Client: How does a small binder grip a surface that mixes exposed hydrophobic patches with polar groups and charges of both signs? My target is a MarR family DNA-binding transcriptional regulator from Bacillota.

Target sequence: MRFKTCINYLLTASQHEVFGLLSDRLSQYGVTPGQYGVLSYLWEKEQANPKDLARELSLENSTISGVLDRMQKKGLIDRLLDPDDRRSIQVVLTPAGRALEADVLRAVDEVNEEVLSRFDPETAETLIRCLQKIADTRAPEREEEELPKN

Starting 70-residue minibinder: SVEDIIEILADFYIEAVDFGMSPEDAKKEMIRMYRRKADESDEEEKKIYEEEEEEFIERFKEIRKELEEQ

Co-folded model of the target and the binder:
Amino acid sequence: MRFKTCINYLLTASQHEVFGLLSDRLSQYGVTPGQYGVLSYLWEKEQANPKDLARELSLENSTISGVLDRMQKKGLIDRLLDPDDRRSIQVVLTPAGRALEADVLRAVDEVNEEVLSRFDPETAETLIRCLQKIADTRAPEREEEELPKN
Amino acid sequence: SVEDIIEILADFYIEAVDFGMSPEDAKKEMIRMYRRKADESDEEEKKIYEEEEEEFIERFKEIRKELEEQ
Repeated sequence: MRFKTCINYLLTASQHEVFGLLSDRLSQYGVTPGQYGVLSYLWEKEQANPKDLARELSLENSTISGVLDRMQKKGLIDRLLDPDDRRSIQVVLTPAGRALEADVLRAVDEVNEEVLSRFDPETAETLIRCLQKIADTRAPEREEEELPKN
Repeated sequence: SVEDIIEILADFYIEAVDFGMSPEDAKKEMIRMYRRKADESDEEEKKIYEEEEEEFIERFKEIRKELEEQ
């Protein structure tokens, strides 16, 4: 049973399970997990150029362009000229895209709770820290990197 | 409506494939999501979803074709 303890296999199987839960819960708002990523960035940063979005979401530029096209068609974002550079495009939220924040964040929190409730709170916290360490996107700046033995 | 659901699930299909799921697995997931919506609905709505499933699958094949042609 060596492949069942392969980290790549475990992450792939886990990601498929969580992707399904998140996709299902977000569908009532007409939002996909990737579109949530764009919205989440914009709820915090207010605006973005497409290249920054592609980098943040780890998507190719052609893929992010398609995601943005579909979001604009649904009325969640607009593309505006950068006030400092008329050749540069800035992606901004529409009122509809801004209005989704509370509901979408609640749905994301509910999915996280559904997944993490399988563990006691200490184990769930450790799991999150371990996944963050594996992703290497940002090491925690706190001492929590020294995980409990059990 | 069925048409509204097809549009939403087409977005999910595109993303599933973009994130590395095979087109066949992405299709199976979309059908699973459709059926889950039916199962979560009240009895009257559930019958509507069940009656429309064949149309959903046919419409999805057409949308998939269009997306692959870009």

Consultant: It has to cover the nonpolar patches while supplying partners for polar groups that lose their water. The complex structures here are predictions, and every effect on binding is judged from their interface scores, not measured.

Client: What does D11S do to the binder?

Consultant: Computed binding goes down. The binder's Asp11, in helix 1, hydrogen-bonds to the target's Gln35 and forms salt bridges with Arg70 and Lys74. Short, neutral serine cannot supply that charge pairing, which may be why no reliable pose emerges. The starting design remains the parent sequence.

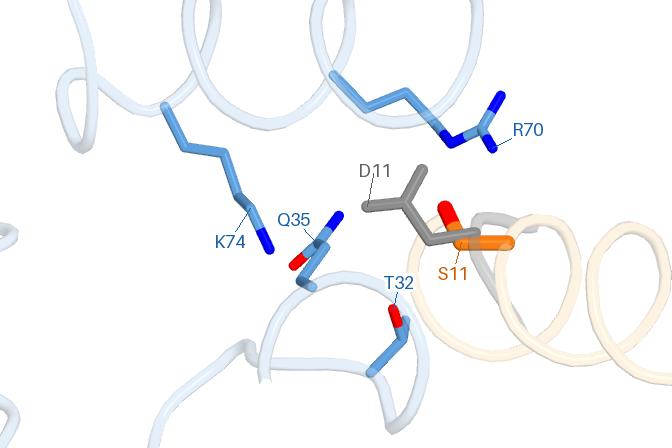
D11S near target Gln35, Arg70 and Lys74, with the old side chain gray, the new one orange and target residues blue. Dashes in these pictures mark polar contacts in a single prediction; only those that persist from model to model count as bonds in the text.

Client: And F19Y, also in helix 1?

Consultant: It ranks about the same, so it is not kept. The binder's Phe19 rests against target Gly34 and Leu59, while tyrosine touches Leu59 and the target's own Phe19. The added hydroxyl finds no hydrogen-bond partner on the target.

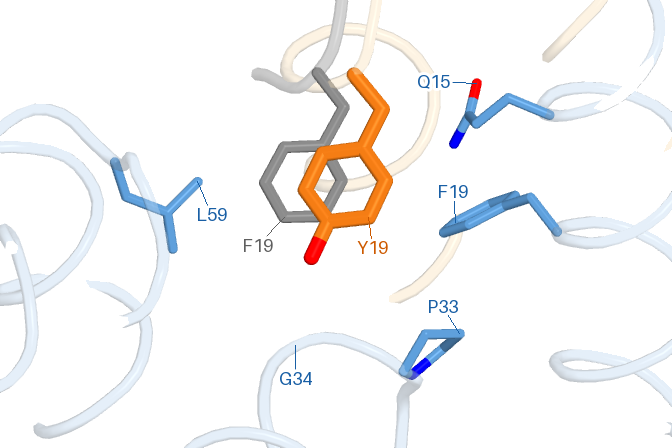
F19Y beside target Phe19, Gly34 and Leu59.

Client: What about I8D with A16M?

Consultant: Computed binding is essentially unchanged, and the parent sequence stays. In helix 1, Ile8 only grazes target Ser27, and aspartate makes no lasting contact. Methionine at 16 leans on target Phe19, as alanine already does, so the extra bulk seems to add little.

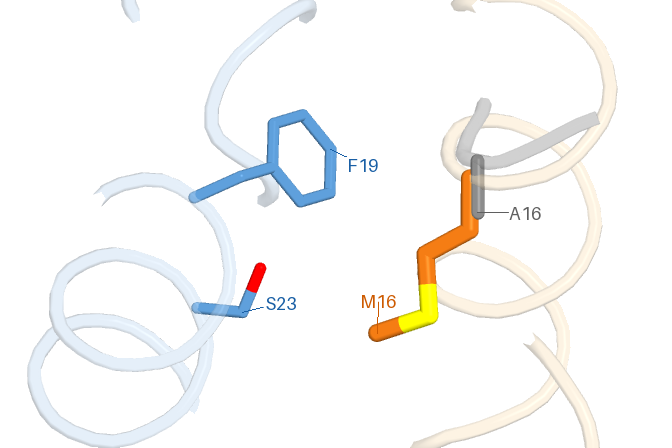
A16M near target Phe19 and Ser23.

Client: How do I14L and E15Q fare together?

Consultant: The candidate is inferior by the score and is dropped. In helix 1, Ile14 lies against target Arg70, while Glu15 hydrogen-bonds to Thr32 and the Gly34 backbone. With both replaced, the pose is uncertain. Glutamine lacks the charge that suits the start of a target helix, but leucine could share the blame.

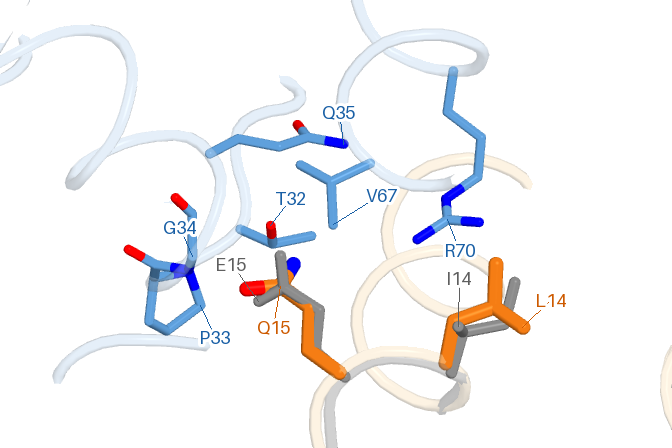
E15Q and I14L laid onto the earlier pose, near target Thr32, Gly34 and Arg70.

Client: What happens with F12L and F19M?

Consultant: This pair ranks better and becomes the parent sequence. Phe12, in helix 1, spans target Ser23, Ser27, Val31, Thr32 and Pro33; leucine keeps only Ser23 and Thr32, while the binder's Ile8 gains Val31 and Thr32. Flexible Met19 trades Gly34 and Leu59 for target Gln15, His16 and Phe19. Losing two rings may let the helix settle more comfortably, though neither substitution can be credited alone.

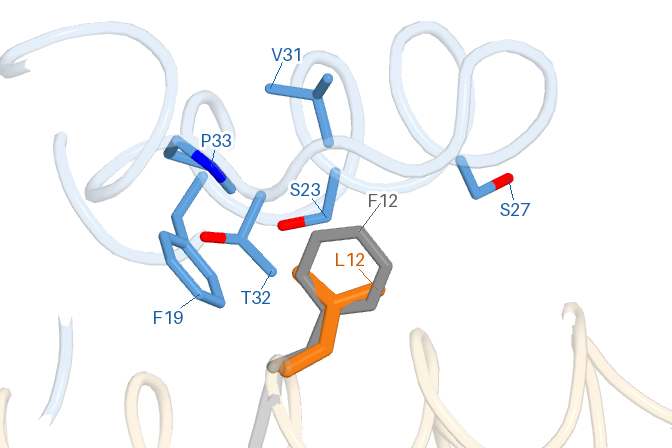
F12L among target Ser23, Ser27, Val31, Thr32 and Pro33.

Client: And L12M with E15K?

Consultant: Computed binding drops sharply, so both are discarded. No dependable pose shows whether methionine preserves leucine's contacts. Lysine reverses the charge at 15 and cannot accept a hydrogen bond from the target's Gly34 backbone, making it the likelier culprit.

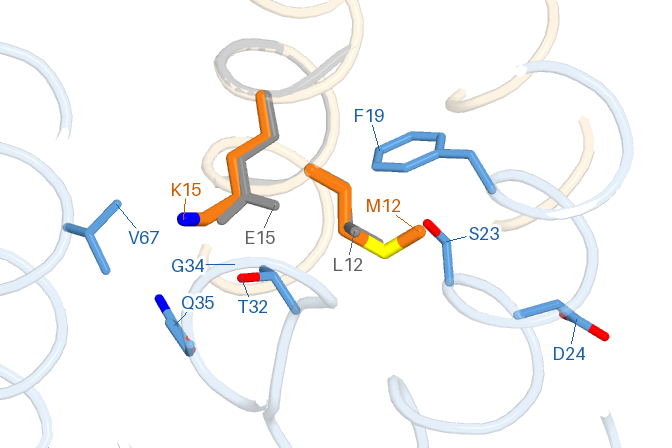
E15K and L12M laid onto the earlier pose, near target Ser23, Thr32 and Gly34.

Client: How about E15N with R36Y?

Consultant: It ranks far worse and is set aside, without a credible pose. Asparagine is neutral and shorter than glutamate, while tyrosine removes the salt bridge from Arg36, in helix 2, to target Asp24. Either loss could matter.

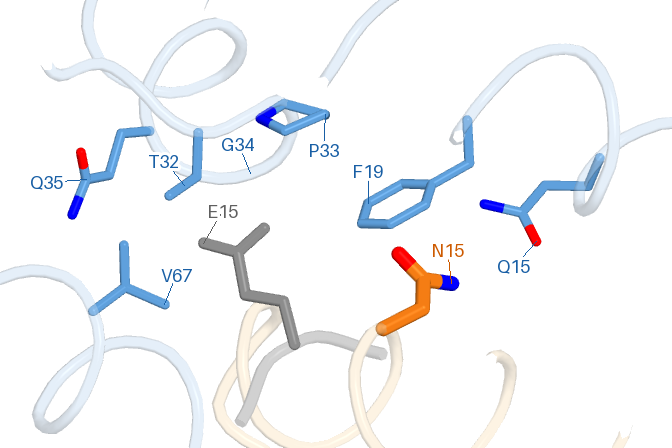
E15N near target Thr32, Gly34 and Gln35.

Client: And E15N paired with E7Y?

Consultant: By the score it is far inferior, and the parent sequence holds. Again the placement is unresolved. Glu7, in helix 1, merely brushes target Lys73, so suspicion falls mainly on the loss of Glu15's hydrogen bonds.

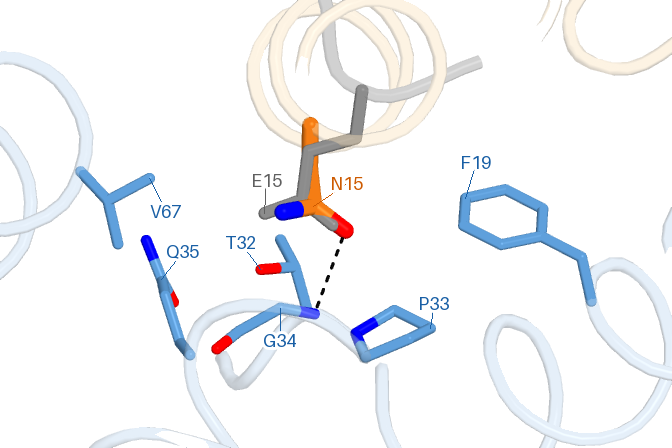
E15N beside target Phe19, Thr32 and Gly34.

Client: What do I8E and E15W give?

Consultant: Computed binding falls, and neither is kept. The binder shifts, with tryptophan against target Gly34, Leu59 and Thr63 but without glutamate's hydrogen bonds. Glu8 takes over Gln35 and Lys74 from the binder's Asp11. Apparently the new contacts do not repay those surrendered.

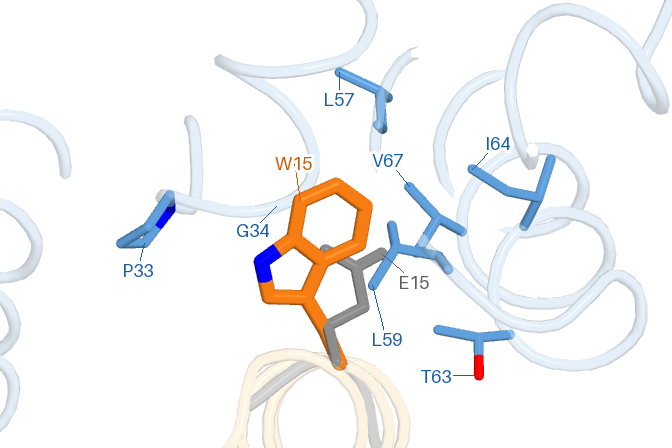
E15W near target Gly34, Leu59 and Thr63, with the old binder laid onto the new pose.

Client: What about L12I and E15R?

Consultant: They rank much worse and are rejected. With no trustworthy pose, isoleucine's fit is unknown. Arginine puts a long, positive hydrogen-bond donor where glutamate serves as an acceptor, a plausible mismatch.

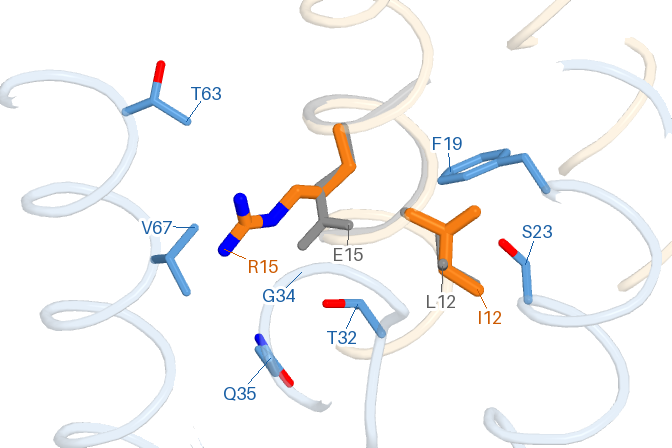
E15R and L12I laid onto the earlier pose, near target Ser23, Thr32 and Gly34.

Client: And E15N with M33L?

Consultant: Computed binding goes down steeply, leaving the parent sequence in place. Met33, in helix 2, touches target Asp24, but the candidate yields no clear pose. Asparagine at 15 is the common thread with two earlier large losses, suggesting it cannot stand in for glutamate.

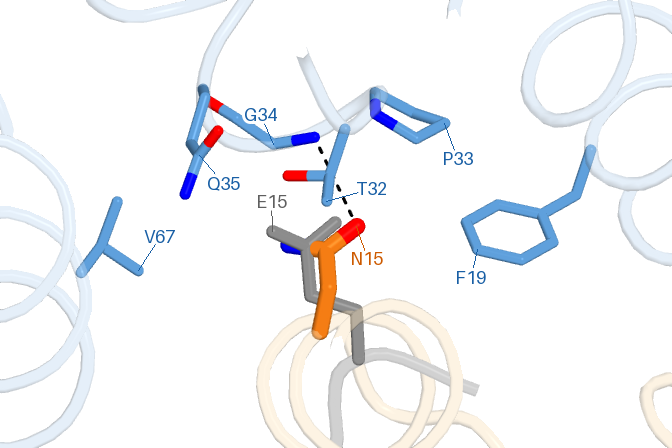
E15N near target Thr32, Pro33 and Gly34.

Client: What does L12V do alone?

Consultant: It is superior by the score and is carried forward. Valine retains target Ser23 and Thr32 and adds Phe19. The binder's Met33 gains Gly20 and Ser23, and Lys37 hydrogen-bonds to the Asp24 backbone, although Asp11 loses its Gln35 hydrogen bond and Arg70 salt bridge. The smaller side chain probably lets helix 2 approach more closely.

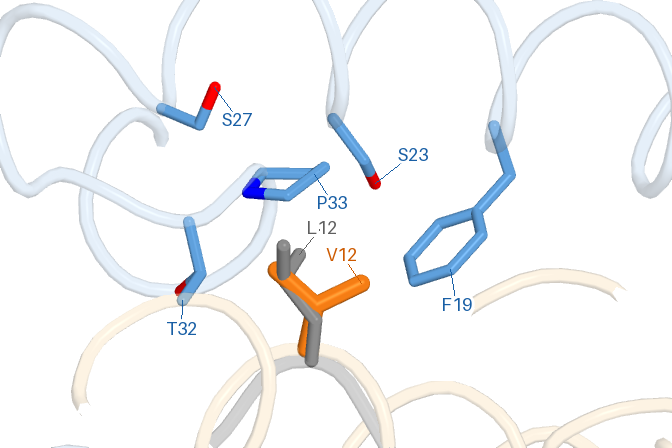
L12V beside target Phe19, Ser23 and Thr32.

Client: How do D11N and E15K compare with that?

Consultant: They rank far worse and are not adopted. The prediction cannot place this binder with assurance. Asparagine gives up the salt bridge to target Lys74, and lysine replaces the acceptor at Thr32 and Gly34. Losing both acids near a basic patch is a likely cause.

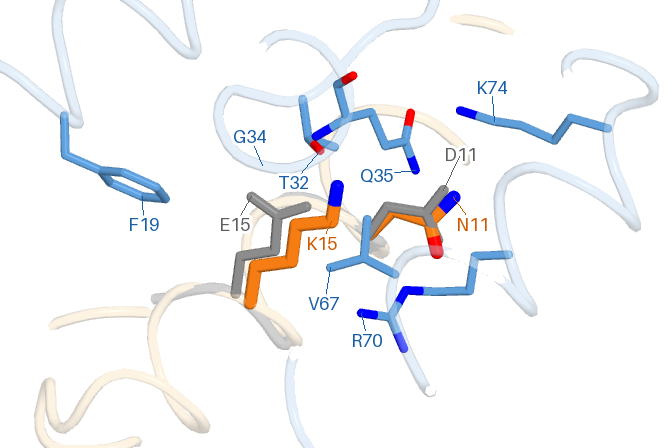
E15K and D11N laid onto the earlier pose, near target Thr32, Gly34, Arg70 and Lys74.

Client: And I8V with R32K?

Consultant: Computed binding goes up, giving a new parent sequence. Val8 keeps target Ser27, Gly30 and Val31 but releases Thr32, and Asp11 regains its hydrogen bond to Gln35. Position 32, in helix 2, has no persistent target contact either way. Valine's compact fit may help, but its effect is not isolated.

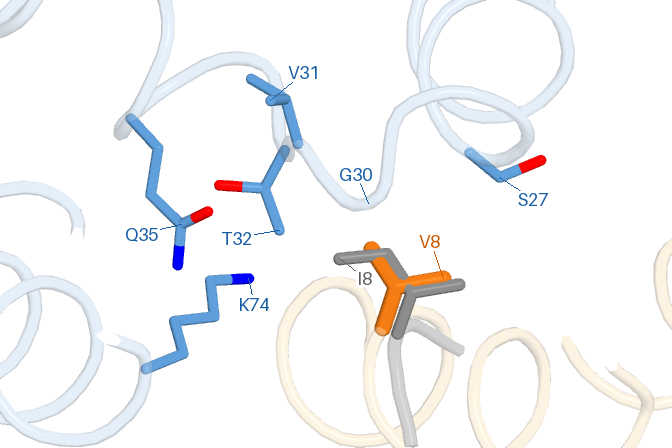
I8V near target Ser27, Gly30, Val31 and Thr32.

Client: What about M33I?

Consultant: It is roughly level by the score, so methionine stays. Isoleucine touches target Ser23 and Asp24 but loses Gly20, suggesting some tolerance for different hydrophobic shapes here.

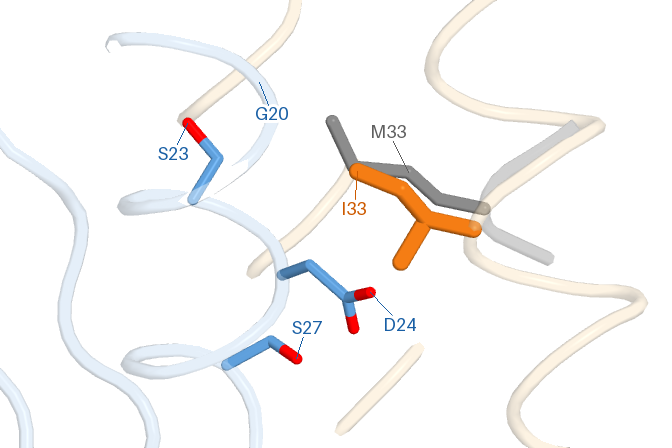
M33I beside target Gly20, Ser23 and Asp24.

Client: And I14V with A16D?

Consultant: The candidate ranks much worse and is dropped. Val14 still touches target Arg70 and Asp16 still meets Phe19, while the binder's Met19 loses His16. Those contacts hardly explain so large a fall. Pressing a carboxylate against an aromatic ring may be costly, though valine could contribute.

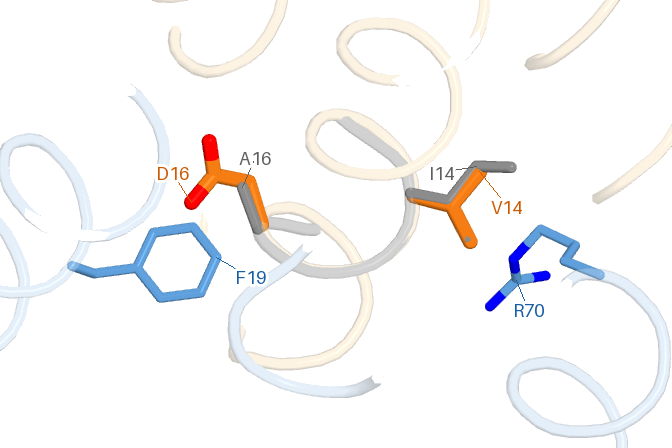
A16D and I14V near target Phe19 and Arg70.

Client: What do R36K and F60I do?

Consultant: Computed binding rises, and both are kept. Lys36 preserves arginine's salt bridge to target Asp24 and also nestles against that residue. Position 60, in helix 3, has no regular target contact before or after, so any effect there is presumably indirect. Their shares cannot be separated.

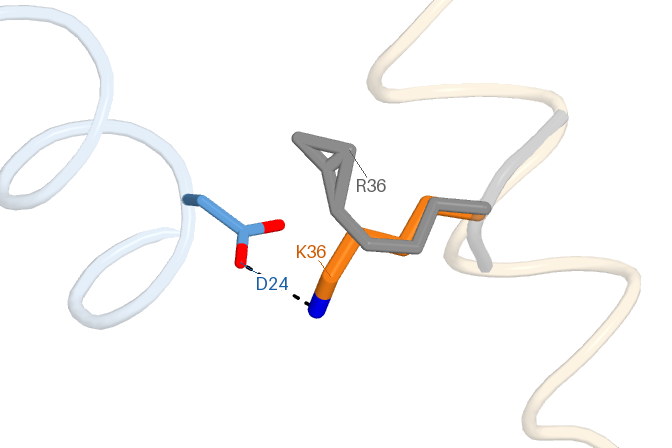
R36K beside target Asp24.

Client: Which design is best overall?

Consultant: That last candidate, which ranks far better than the start and has a confidently predicted interface. It carries I8V, F12V, F19M, R32K, R36K and F60I.

Final sequence: SVEDIIEVLADVYIEAVDMGMSPEDAKKEMIKMYRKKADESDEEEKKIYEEEEEEFIERIKEIRKELEEQ

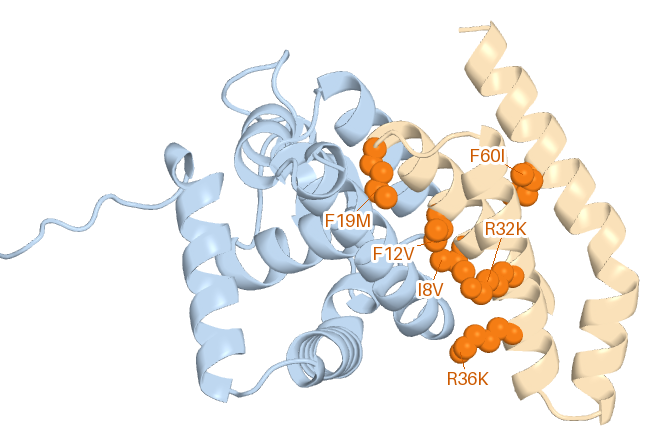
The final complex, with the target pale blue, the binder pale orange and side chains that differ from the start as orange spheres.

Client: So what does this target want from a binder?

Consultant: The predictions favor two acids on helix 1: Asp11 facing target Gln35, Arg70 and Lys74, and Glu15 hydrogen-bonding to Thr32 and the Gly34 backbone. Every candidate replacing Glu15 ranks worse, although each carries a second substitution.

Around those acids, they favor modest nonpolar side chains: valine at 8 and 12, Ile14 against target Arg70, Ala16 against target Phe19, and Met19 reaching target Gln15, His16 and Phe19. On helix 2, they favor methionine or isoleucine at 33, with Lys36 and Lys37 pairing with target Asp24. Avoid removing either acid, and be wary of a positive charge at 15, extra bulk at 12 or a carboxylate at 16.